The target is the MIP18 family-like domain-containing protein from Sulfurihydrogenibium.

Target sequence: MVQKIYEIMKDIYDPEIPLNFVDLGLIKSITLNGNEVNIVMTLTSPECPLKDVIVQNIQNRILSEIENVEKVNIYFDFTKVWTASDISKEGREKLKKLGWNL

Starting antibody Fv, numbered sequentially along the heavy (H:) and light (L:) chains: VH: QVKLVESGGGVVQPGRSLRLSCEASGFTVRDFSMHWVRQAPGKGLEWVAVIWWRAGFTYYADSVKGRFTISRDNSKNTVFMQMDSLRAEDTAVYYCHRHNHKLDSGTDYWGQGTLVTVSS VL: DIQMTQSPSTLSASVGDRVTITCRASQSISNYLAWYQQKAGKAPKLLIYKASNLHSGVPSRFSGSGSETDFTLTISSLQPDDVATYYCQQTFSYPRTFGQGTKVEIK

Modelled complex:
Amino acid sequence: MVQKIYEIMKDIYDPEIPLNFVDLGLIKSITLNGNEVNIVMTLTSPECPLKDVIVQNIQNRILSEIENVEKVNIYFDFTKVWTASDISKEGREKLKKLGWNL
Amino acid sequence: QVKLVESGGGVVQPGRSLRLSCEASGFTVRDFSMHWVRQAPGKGLEWVAVIWWRAGFTYYADSVKGRFTISRDNSKNTVFMQMDSLRAEDTAVYYCHRHNHKLDSGTDYWGQGTLVTVSS
Amino acid sequence: DIQMTQSPSTLSASVGDRVTITCRASQSISNYLAWYQQKAGKAPKLLIYKASNLHSGVPSRFSGSGSETDFTLTISSLQPDDVATYYCQQTFSYPRTFGQGTKVEIK
């Protein structure tokens, strides 16, 4: 179950840079409590104006693709400030392959 | 009120350099991805470069890659484009552009443009 | 790079006519397409984002449709103020390529 949710998150992309949320290093934990999914995550900025759109997209994807999930809770944790060093090695290689200068 | 004002255009010989500036007011440049778009006289729009707002990663059109450099100075709230090894085909009006996120509701801002003429 | 092909290159119509401009992408771009209007000597102005969403302040006679590779901008009743060149731009990936433009004229 948790692994399937991680695979869904790898198909959800940042609205500007072509990296999924796992490669961006945004996902802190995914846990299950019965039929509820709890996701602790961050964003590249706490003041992201698209926060609600991102939450709704994640919830809709998980609810539509996994039968036994009744609720998806998203918790934002900004105690550690996101930096570019949080991008995975795979994520950095994907950007370089696409022609980005890091 | 959001404003973008380009400057630094002019007439130069091929092989020379120019630096364009885009001074922003009404918002903080660091908070938005910033773009350059150009238009040769009588021609269509061509996207040129972006600087990604958070980490400052850059991407370039193939036509300018290796010759042009987008950068920013957040203390001056200004975006720059250093243009080296200029060619006749670089002759254009250069626009600074603050584009919305592709998921956003569509706030979109352009400067007035600055003309670069590369003439032998 | 994703190529954007607009048609027609030039369009001449009468006031009140329904006008359609098409834009085709060389690969799927989902609905990440913007339409711009540019009047002579001016910077472009956003009309439509995400294929069908009308930008604030744009008259309701403008509409956009399409997805994946084929997109249409429609002006339901052409007005003199609509004389301009229109560009599509894909916003799916970098480089964010433009179509070559469609010049709209009044007969």
């Amino acid at each position: 179950m948790v692994q399937k949710i991680y695979e869904i998150m790898k198909d959800i992309y940042d609205p500007e840079i072509p990296l999924n949320f796992v490669d961006l290093g945004l996902i802190k934990s995914i846990t299950l409590n019965g039929n509820e999914v709890n996701i602790v995550m961050t964003l590249t900025s706490p003041e992201c104006p698209l926060k609600d759109v991102i939450v709704q997209n994640i919830q809709n994807r998980i609810l539509s693709e996994i039968e036994n999930v009744e609720k998806v809770n998203i918790y934002f944790d900004f105690t550690k400030v996101w930096t570019a060093s949080d991008i995975s090695k795979e994520g950095r290689e994907k950007l370089k392959k696409l022609g980005w200068n890091l | 009120q959001v404003k973008l004002v380009e400057s630094g255009g002019g007439v130069v010989q091929p092989g020379r350099s120019l630096r364009l500036s885009c001074e922003a007011s009404g918002f903080t440049v660091r908070d938005f991805s910033m773009h350059w778009v150009r238009q040769a006289p009588g021609k269509g729009l061509e996207w040129v470069a972006v600087i990604w707002w958070r980490a400052g990663f850059t991407y370039y059109a193939d036509s300018v890659k290796g010759r042009f450099t987008i950068s920013r100075d957040n203390s001056k709230n200004t975006v720059f484009m250093q243009m080296d090894s200029l060619r006749a085909e670089d002759t254009a009006v250069y626009y600074c552009h603050r584009h919305n996120h592709k998921l956003d509701s569509g706030t979109d801002y352009w400067g007035q443009g600055t003309l670069v003429t590369v003439s032998s | 790079d994703i190529q954007m092909t607009q048609s027609p290159s030039t369009l001449s119509a009468s006031v009140g006519d329904r006008v359609t401009i098409t834009c085709r992408a060389s690969q799927s771009i989902s609905n990440y397409l913007a339409w711009y209007q540019q009047k002579a000597g001016k910077a472009p102005k956003l009309l439509i984002y995400k294929a069908s969403n009308l930008h604030s302040g744009v008259p309701s006679r403008f509409s956009g449709s399409g997805s994946e590779t084929d997109f249409t901008l429609t002006i339901s009743s052409l007005q003199p103020d609509d004389v301009a060149t229109y560009y599509c731009q894909q916003t799916f990936s970098y480089p964010r390529t433009f179509g070559q433009g469609t010049k709209v004229e009044i007969k």

All structures and binding outcomes here are computed predictions rather than measurements.

With H:tyrosine 59 to isoleucine and L:tyrosine 94 to phenylalanine, predicted binding appears greatly diminished. In the baseline, here the starting design, both tyrosines rest against target Trp100, and H:Tyr59 in CDR-H2 hydrogen-bonds to the backbone of target Leu98. Neither replacement has a hydroxyl, which may matter, but the candidate has no reliable pose to inspect.

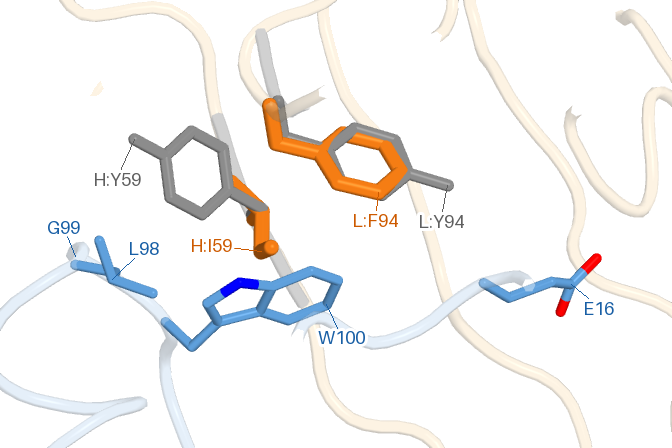
H:Ile59 and L:Phe94 on the baseline pose near target Leu98 and Trp100, with old side chains gray, new ones orange and target residues blue. These views use one predicted model apiece and draw its polar contacts as dashes; a bond that most other predictions lack is treated as absent in the text.

Together, H:serine 33 to aspartate, H:aspartate 104 to threonine and L:arginine 96 to lysine are predicted to reduce affinity sharply. H:Ser33 in CDR-H1 hydrogen-bonds to target Glu16, while the other two have little or no target contact. No dependable pose emerges, though an aspartate could plausibly repel that glutamate.

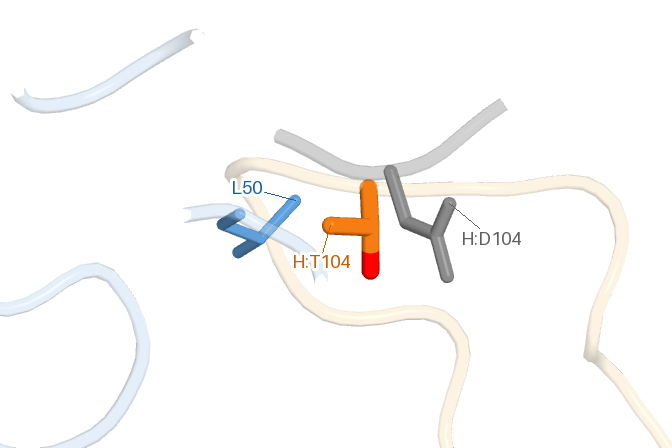
H:Thr104 on the baseline pose beside target Leu50.

The candidate with H:tryptophan 53 to arginine and H:lysine 102 to glycine is a stronger predicted binder than the baseline. In CDR-H2, H:Trp53 hydrogen-bonds to target Glu16 and leans on target Ser45, whereas the arginine forms a salt bridge with Glu16. Glycine in CDR-H3 gives up the lysine's contact with target Pro15. Charge pairing is a likely benefit, though neither change is tested alone. Both enter the baseline.

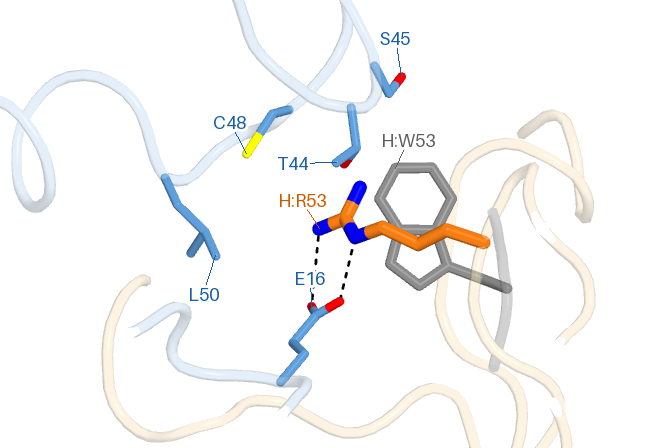
H:Trp53 and its arginine replacement near target Glu16, Ser45 and Leu50.

Consider H:tryptophan 52 to threonine with H:threonine 58 to leucine. The pair badly hurts predicted binding. H:Trp52 lies against target Ile17, Thr44, Trp82 and Trp100, a surface that threonine is probably too small to cover. H:Thr58 bonds to target Asn101 backbone to backbone, which leucine could in principle retain, but the model finds no convincing pose.

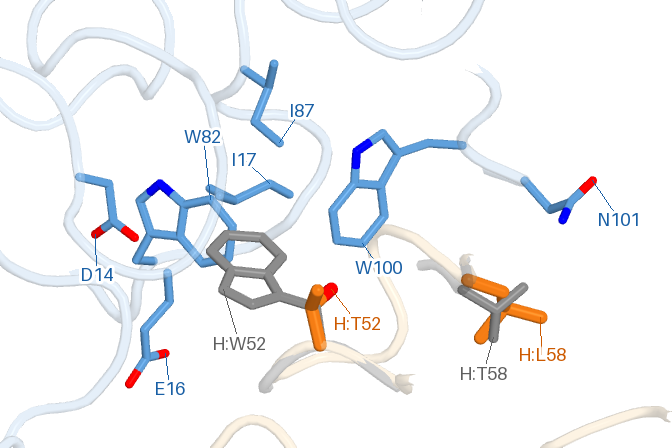
H:Thr52 and H:Leu58 on the baseline pose near target Ile17, Trp82, Trp100 and Asn101.

In the presence of H:aspartate 31 to asparagine and H:arginine 54 to glycine, predicted binding appears enhanced. H:Asp31 only grazes target Ser45 and Glu47, but the asparagine hydrogen-bonds to the first and packs against the second. A neutral amide may suit this acidic loop better. Position 54 makes only glancing contacts before and after, while H:Arg53 gains a salt bridge to target Asp14. The baseline takes both changes.

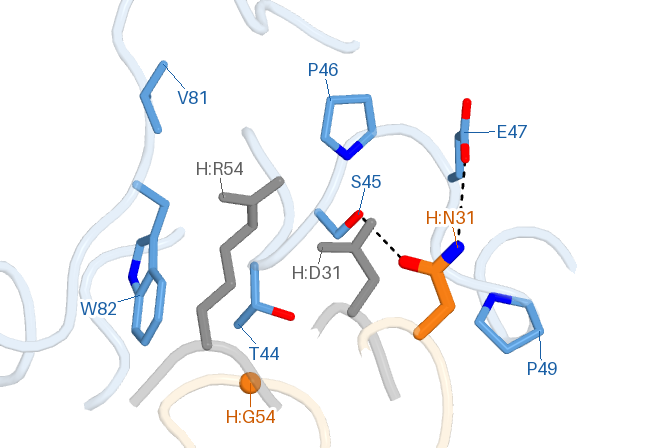
H:Asn31 and H:Gly54 near target Thr44, Ser45, Glu47 and Trp82.

Combining H:serine 33 to glutamine with H:tyrosine 59 to glutamate is strongly affinity-reducing in the model. The antibody adopts a different pose. Glutamine still hydrogen-bonds to target Glu16, but glutamate keeps none of the tyrosine's contacts with target Leu98, Gly99 and Trp100, suggesting that this patch prefers an aromatic ring.

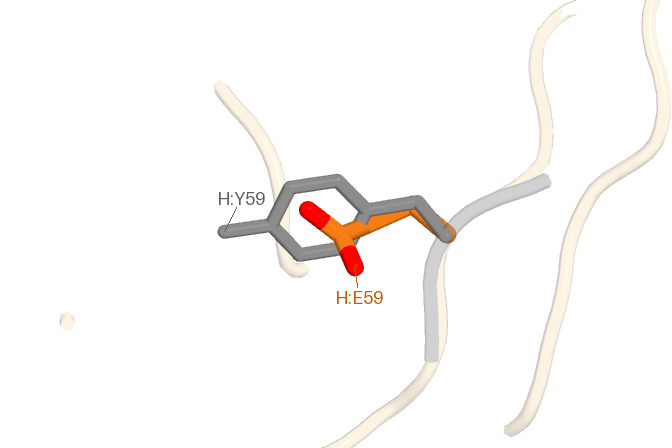
H:Glu59, with the baseline overlaid on the candidate's pose and no target residue near enough to draw.

The candidate with H:asparagine 31 to aspartate, H:arginine 53 to aspartate and H:glycine 106 to alanine is a far weaker predicted binder than the baseline. Its pose is unresolved. H:Gly106 has no steady contact to lose, but the aspartates put negative charge where the baseline meets target Asp14, Glu16 and Glu47, so repulsion is a reasonable suspect.

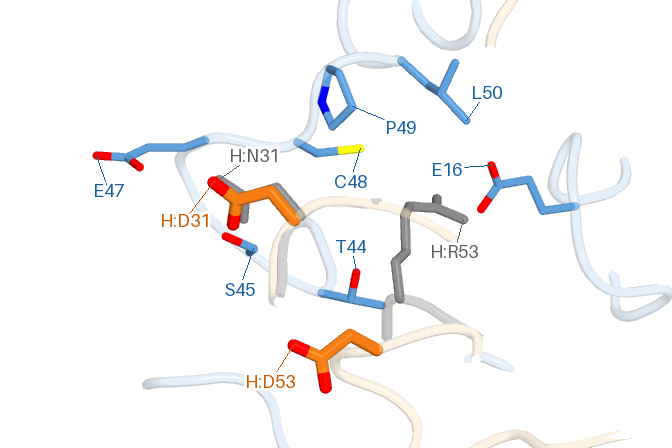
H:Asp53 and H:Asp31 on the baseline pose near target Glu16, Ser45 and Glu47.

Take H:threonine 58 to isoleucine, H:aspartate 104 to glycine and L:tyrosine 94 to phenylalanine. They severely impair predicted binding, leaving no trustworthy pose. The old contacts do not explain this: H:Thr58 binds through its backbone, H:Asp104 has no steady partner, and phenylalanine retains the ring that CDR-L3 sets against target Trp100.

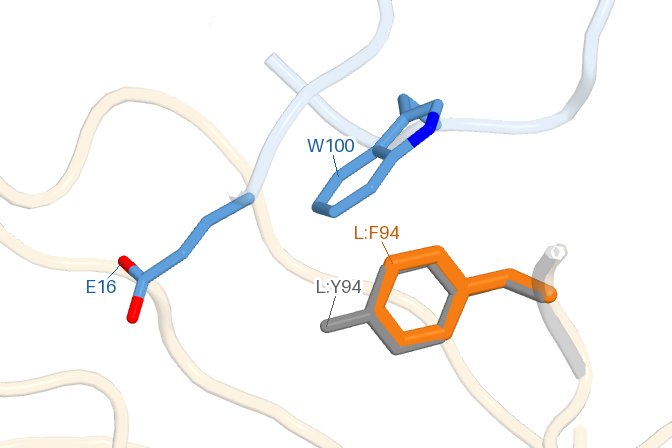
L:Phe94 on the baseline pose near target Glu16 and Trp100.

With H:arginine 53 to tyrosine, H:glycine 54 to leucine and H:tyrosine 59 to glycine, predicted binding appears much diminished. In a different pose, H:Tyr53 lies along target Tyr13 through Pro18, bonding to the backbone, and H:Leu54 meets target Pro15. These contacts apparently cannot make up for the arginine's salt bridges and the contacts of H:Tyr59, all of which disappear.

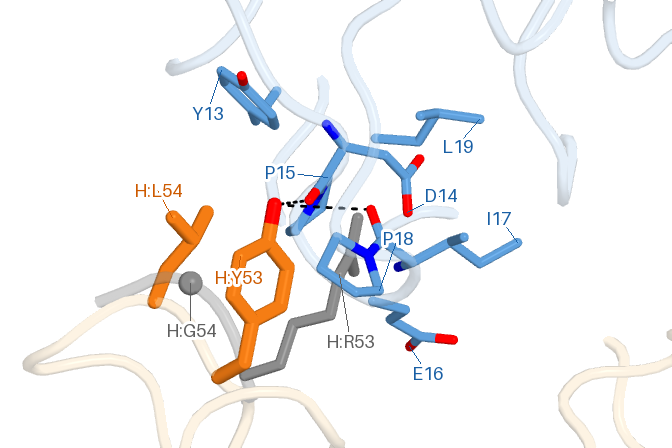
H:Tyr53 and H:Leu54 near target Tyr13 through Leu19, with the baseline overlaid on the candidate's pose.

The pairing of H:phenylalanine 57 to isoleucine and H:aspartate 104 to glycine is predicted to lower affinity greatly. H:Phe57 in CDR-H2 sits in a hydrophobic patch of target Ile17, Ala84, Ile87, Leu95, Trp100 and Leu102. Here the pose shifts, isoleucine finds no steady partner, and H:Tyr59 loses its hydrogen bond. Position 104 has no lasting contact either way, and the cause cannot be assigned to one change.

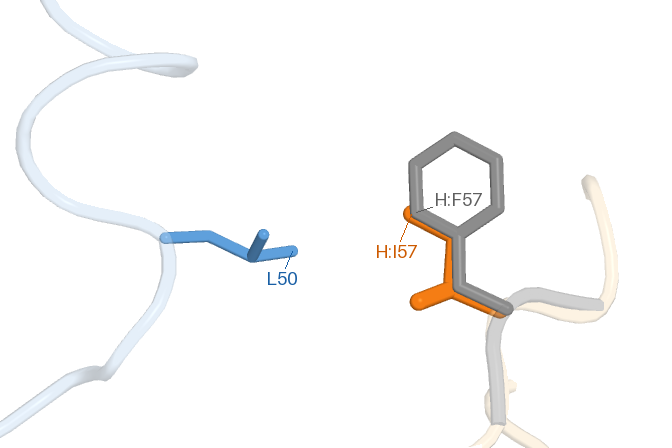
H:Ile57 and target Leu50, with the baseline overlaid on the candidate's pose.

The candidate with H:asparagine 31 to threonine and H:leucine 103 to phenylalanine is expected to bind much more weakly than the baseline. The pose shifts, and both positions lose their partners: target Ser45 and Glu47 for the asparagine, and helical Val53 for the leucine. Threonine may be too short, or phenylalanine too bulky.

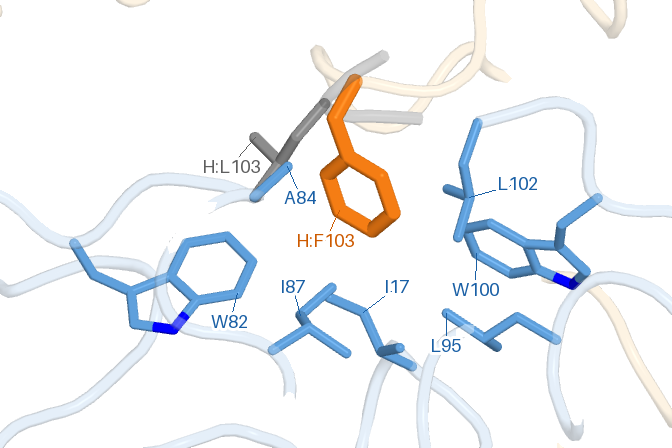
H:Phe103 near target Trp82, Ile87 and Trp100, with the baseline overlaid on the candidate's pose.

Consider H:asparagine 31 to glycine with H:phenylalanine 32 to valine. Predicted binding suffers heavily. Glycine merely brushes the target loop, without the hydrogen bond to Ser45, while valine still meets target Pro49 as phenylalanine does. H:Arg53 gains a hydrogen bond to target Thr44 but loses its packing against Glu16. The smaller CDR-H1 side chains probably hold this loop less well.

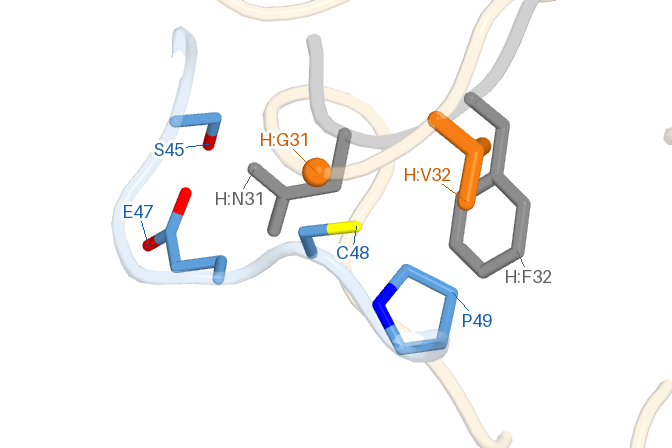
H:Gly31 and H:Val32 near target Ser45, Glu47 and Pro49.

In the presence of H:arginine 53 to tyrosine and H:phenylalanine 57 to leucine, predicted binding appears greatly reduced. In a different pose, tyrosine again follows the target loop from Asp14 to Pro18, and leucine meets target Leu50 instead of the hydrophobic patch. Backbone hydrogen bonds seem a poor substitute for the arginine's salt bridges.

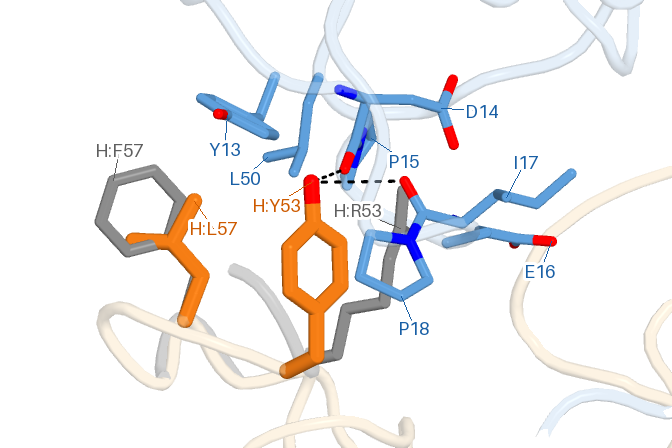
H:Tyr53 and H:Leu57 near target Asp14, Glu16 and Leu50, with the baseline overlaid on the candidate's pose.

Together, H:phenylalanine 32 to valine and H:serine 33 to lysine are strongly affinity-reducing in the model. The original residues contact target Pro49 and Glu16, and the candidate has no settled pose. Lysine complements glutamate in charge but may be too long for this site, though valine could also be responsible.

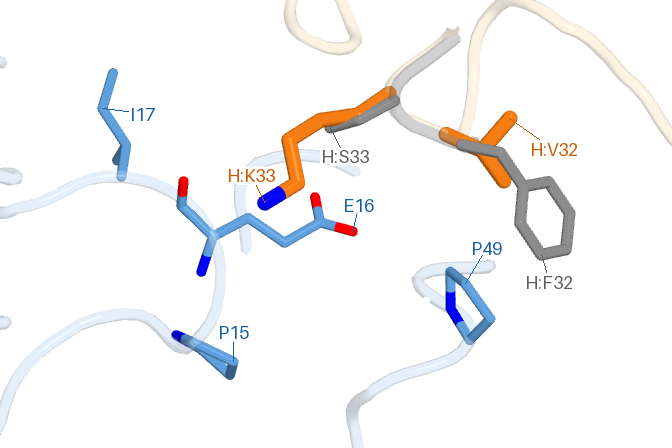
H:Lys33 and H:Val32 on the baseline pose near target Glu16 and Pro49.

The candidate with H:asparagine 31 to histidine, H:glycine 54 to aspartate and L:tyrosine 94 to isoleucine is a much weaker predicted binder than the baseline. It removes the amide that bonds to target Ser45 and a ring against target Trp100, and adds charge near target Trp82. Without a credible pose, these effects cannot be separated.

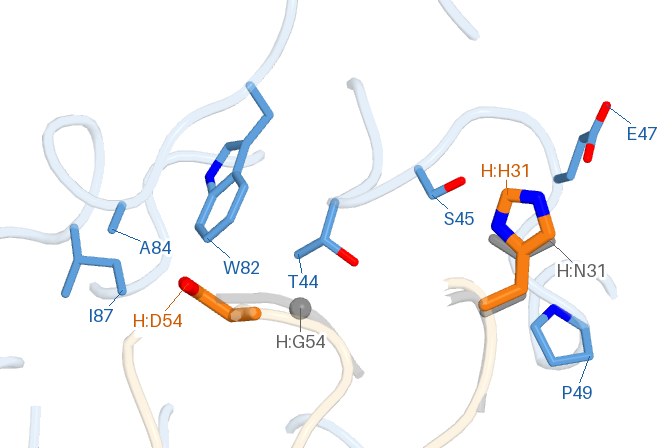
H:His31 and H:Asp54 on the baseline pose near target Ser45, Glu47 and Trp82.

Take H:arginine 30 to glutamate with H:serine 33 to glycine. They hurt predicted binding badly, and the pose is undetermined. H:Arg30 only skims target Thr44 and Ser45, but reversing its charge may be unwelcome near an acidic surface. Glycine also lacks the hydroxyl that serine offers target Glu16.

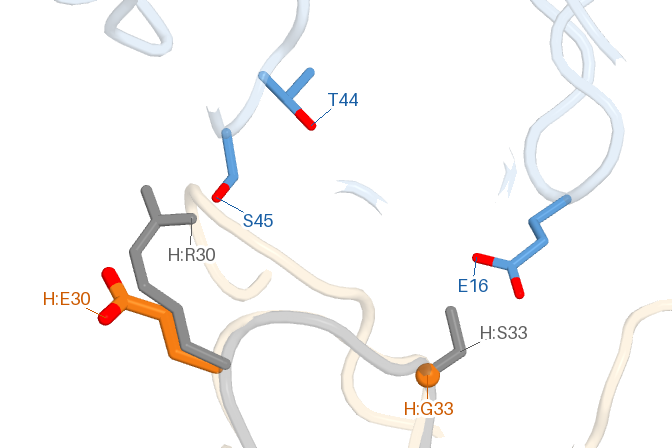
H:Glu30 and H:Gly33 on the baseline pose near target Glu16, Thr44 and Ser45.

With H:serine 33 to threonine, H:phenylalanine 57 to isoleucine and H:histidine 99 to glycine, predicted binding appears enhanced. Threonine keeps the hydrogen bond to target Glu16, isoleucine retains only target Leu95 and Trp100 from the hydrophobic patch, and position 99 has no steady contact before or after. The contacts do not explain the gain. Isoleucine at 57 fares poorly alongside H:Gly104, so its effect seems to depend on the accompanying changes. All three join the baseline.

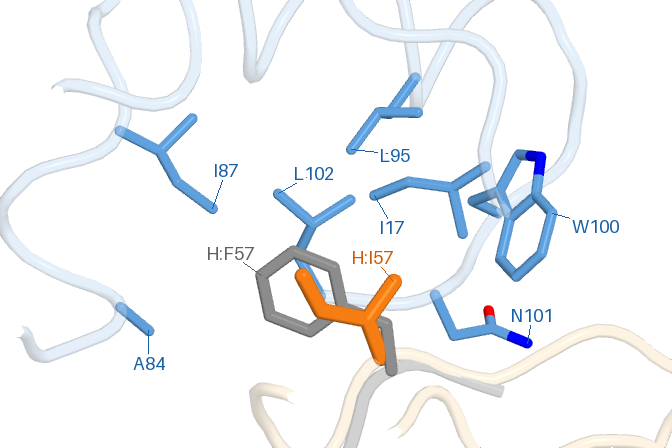
H:Phe57 and its isoleucine replacement near target Ile87, Leu95 and Trp100.

This candidate is the best overall, with a confidently modelled interface and far better predicted binding than the start. It carries H:Asn31, H:Thr33, H:Arg53, H:Gly54, H:Ile57, H:Gly99 and H:Gly102.

Final sequence: VH: QVKLVESGGGVVQPGRSLRLSCEASGFTVRNFTMHWVRQAPGKGLEWVAVIWRGAGITYYADSVKGRFTISRDNSKNTVFMQMDSLRAEDTAVYYCHRGNHGLDSGTDYWGQGTLVTVSS VL: DIQMTQSPSTLSASVGDRVTITCRASQSISNYLAWYQQKAGKAPKLLIYKASNLHSGVPSRFSGSGSETDFTLTISSLQPDDVATYYCQQTFSYPRTFGQGTKVEIK

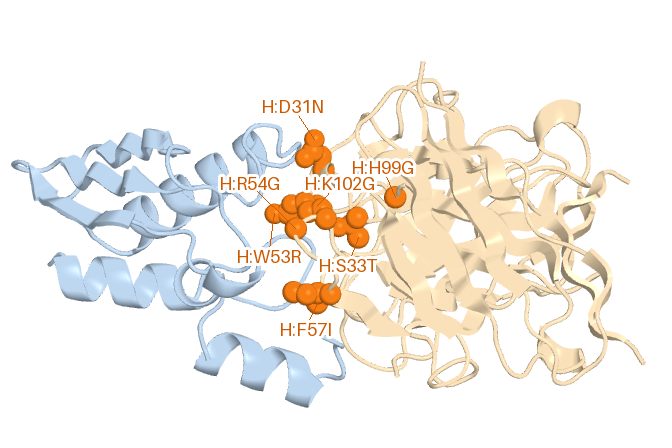
The final complex, with the target pale blue, the binder pale orange and side chains that differ from the start as orange spheres.

The predictions favor a binder that meets the target's acidic loops with positive charge and neutral hydrogen-bond donors. H:Arg53 pairs with target Asp14 and Glu16, a small hydroxyl side chain at H:33 bonds to Glu16, and H:Asn31 engages Ser45 and Glu47.

They also favor hydrophobic cover: a broad ring at H:52 against target Ile17 and Trp82, tyrosines at H:59 and L:94 against Trp100, and isoleucine or phenylalanine at H:57 against Leu95 and Trp100. H:Phe32 and H:Leu103 cover target Pro49 and Val53, while the H:Thr58 backbone holds Asn101.

The predictions argue against acidic residues at H:30, H:31, H:33 and H:53, long side chains at H:33, and losing the rings at H:32, H:52 or H:59. Because every candidate combines changes, each single-position preference remains an inference.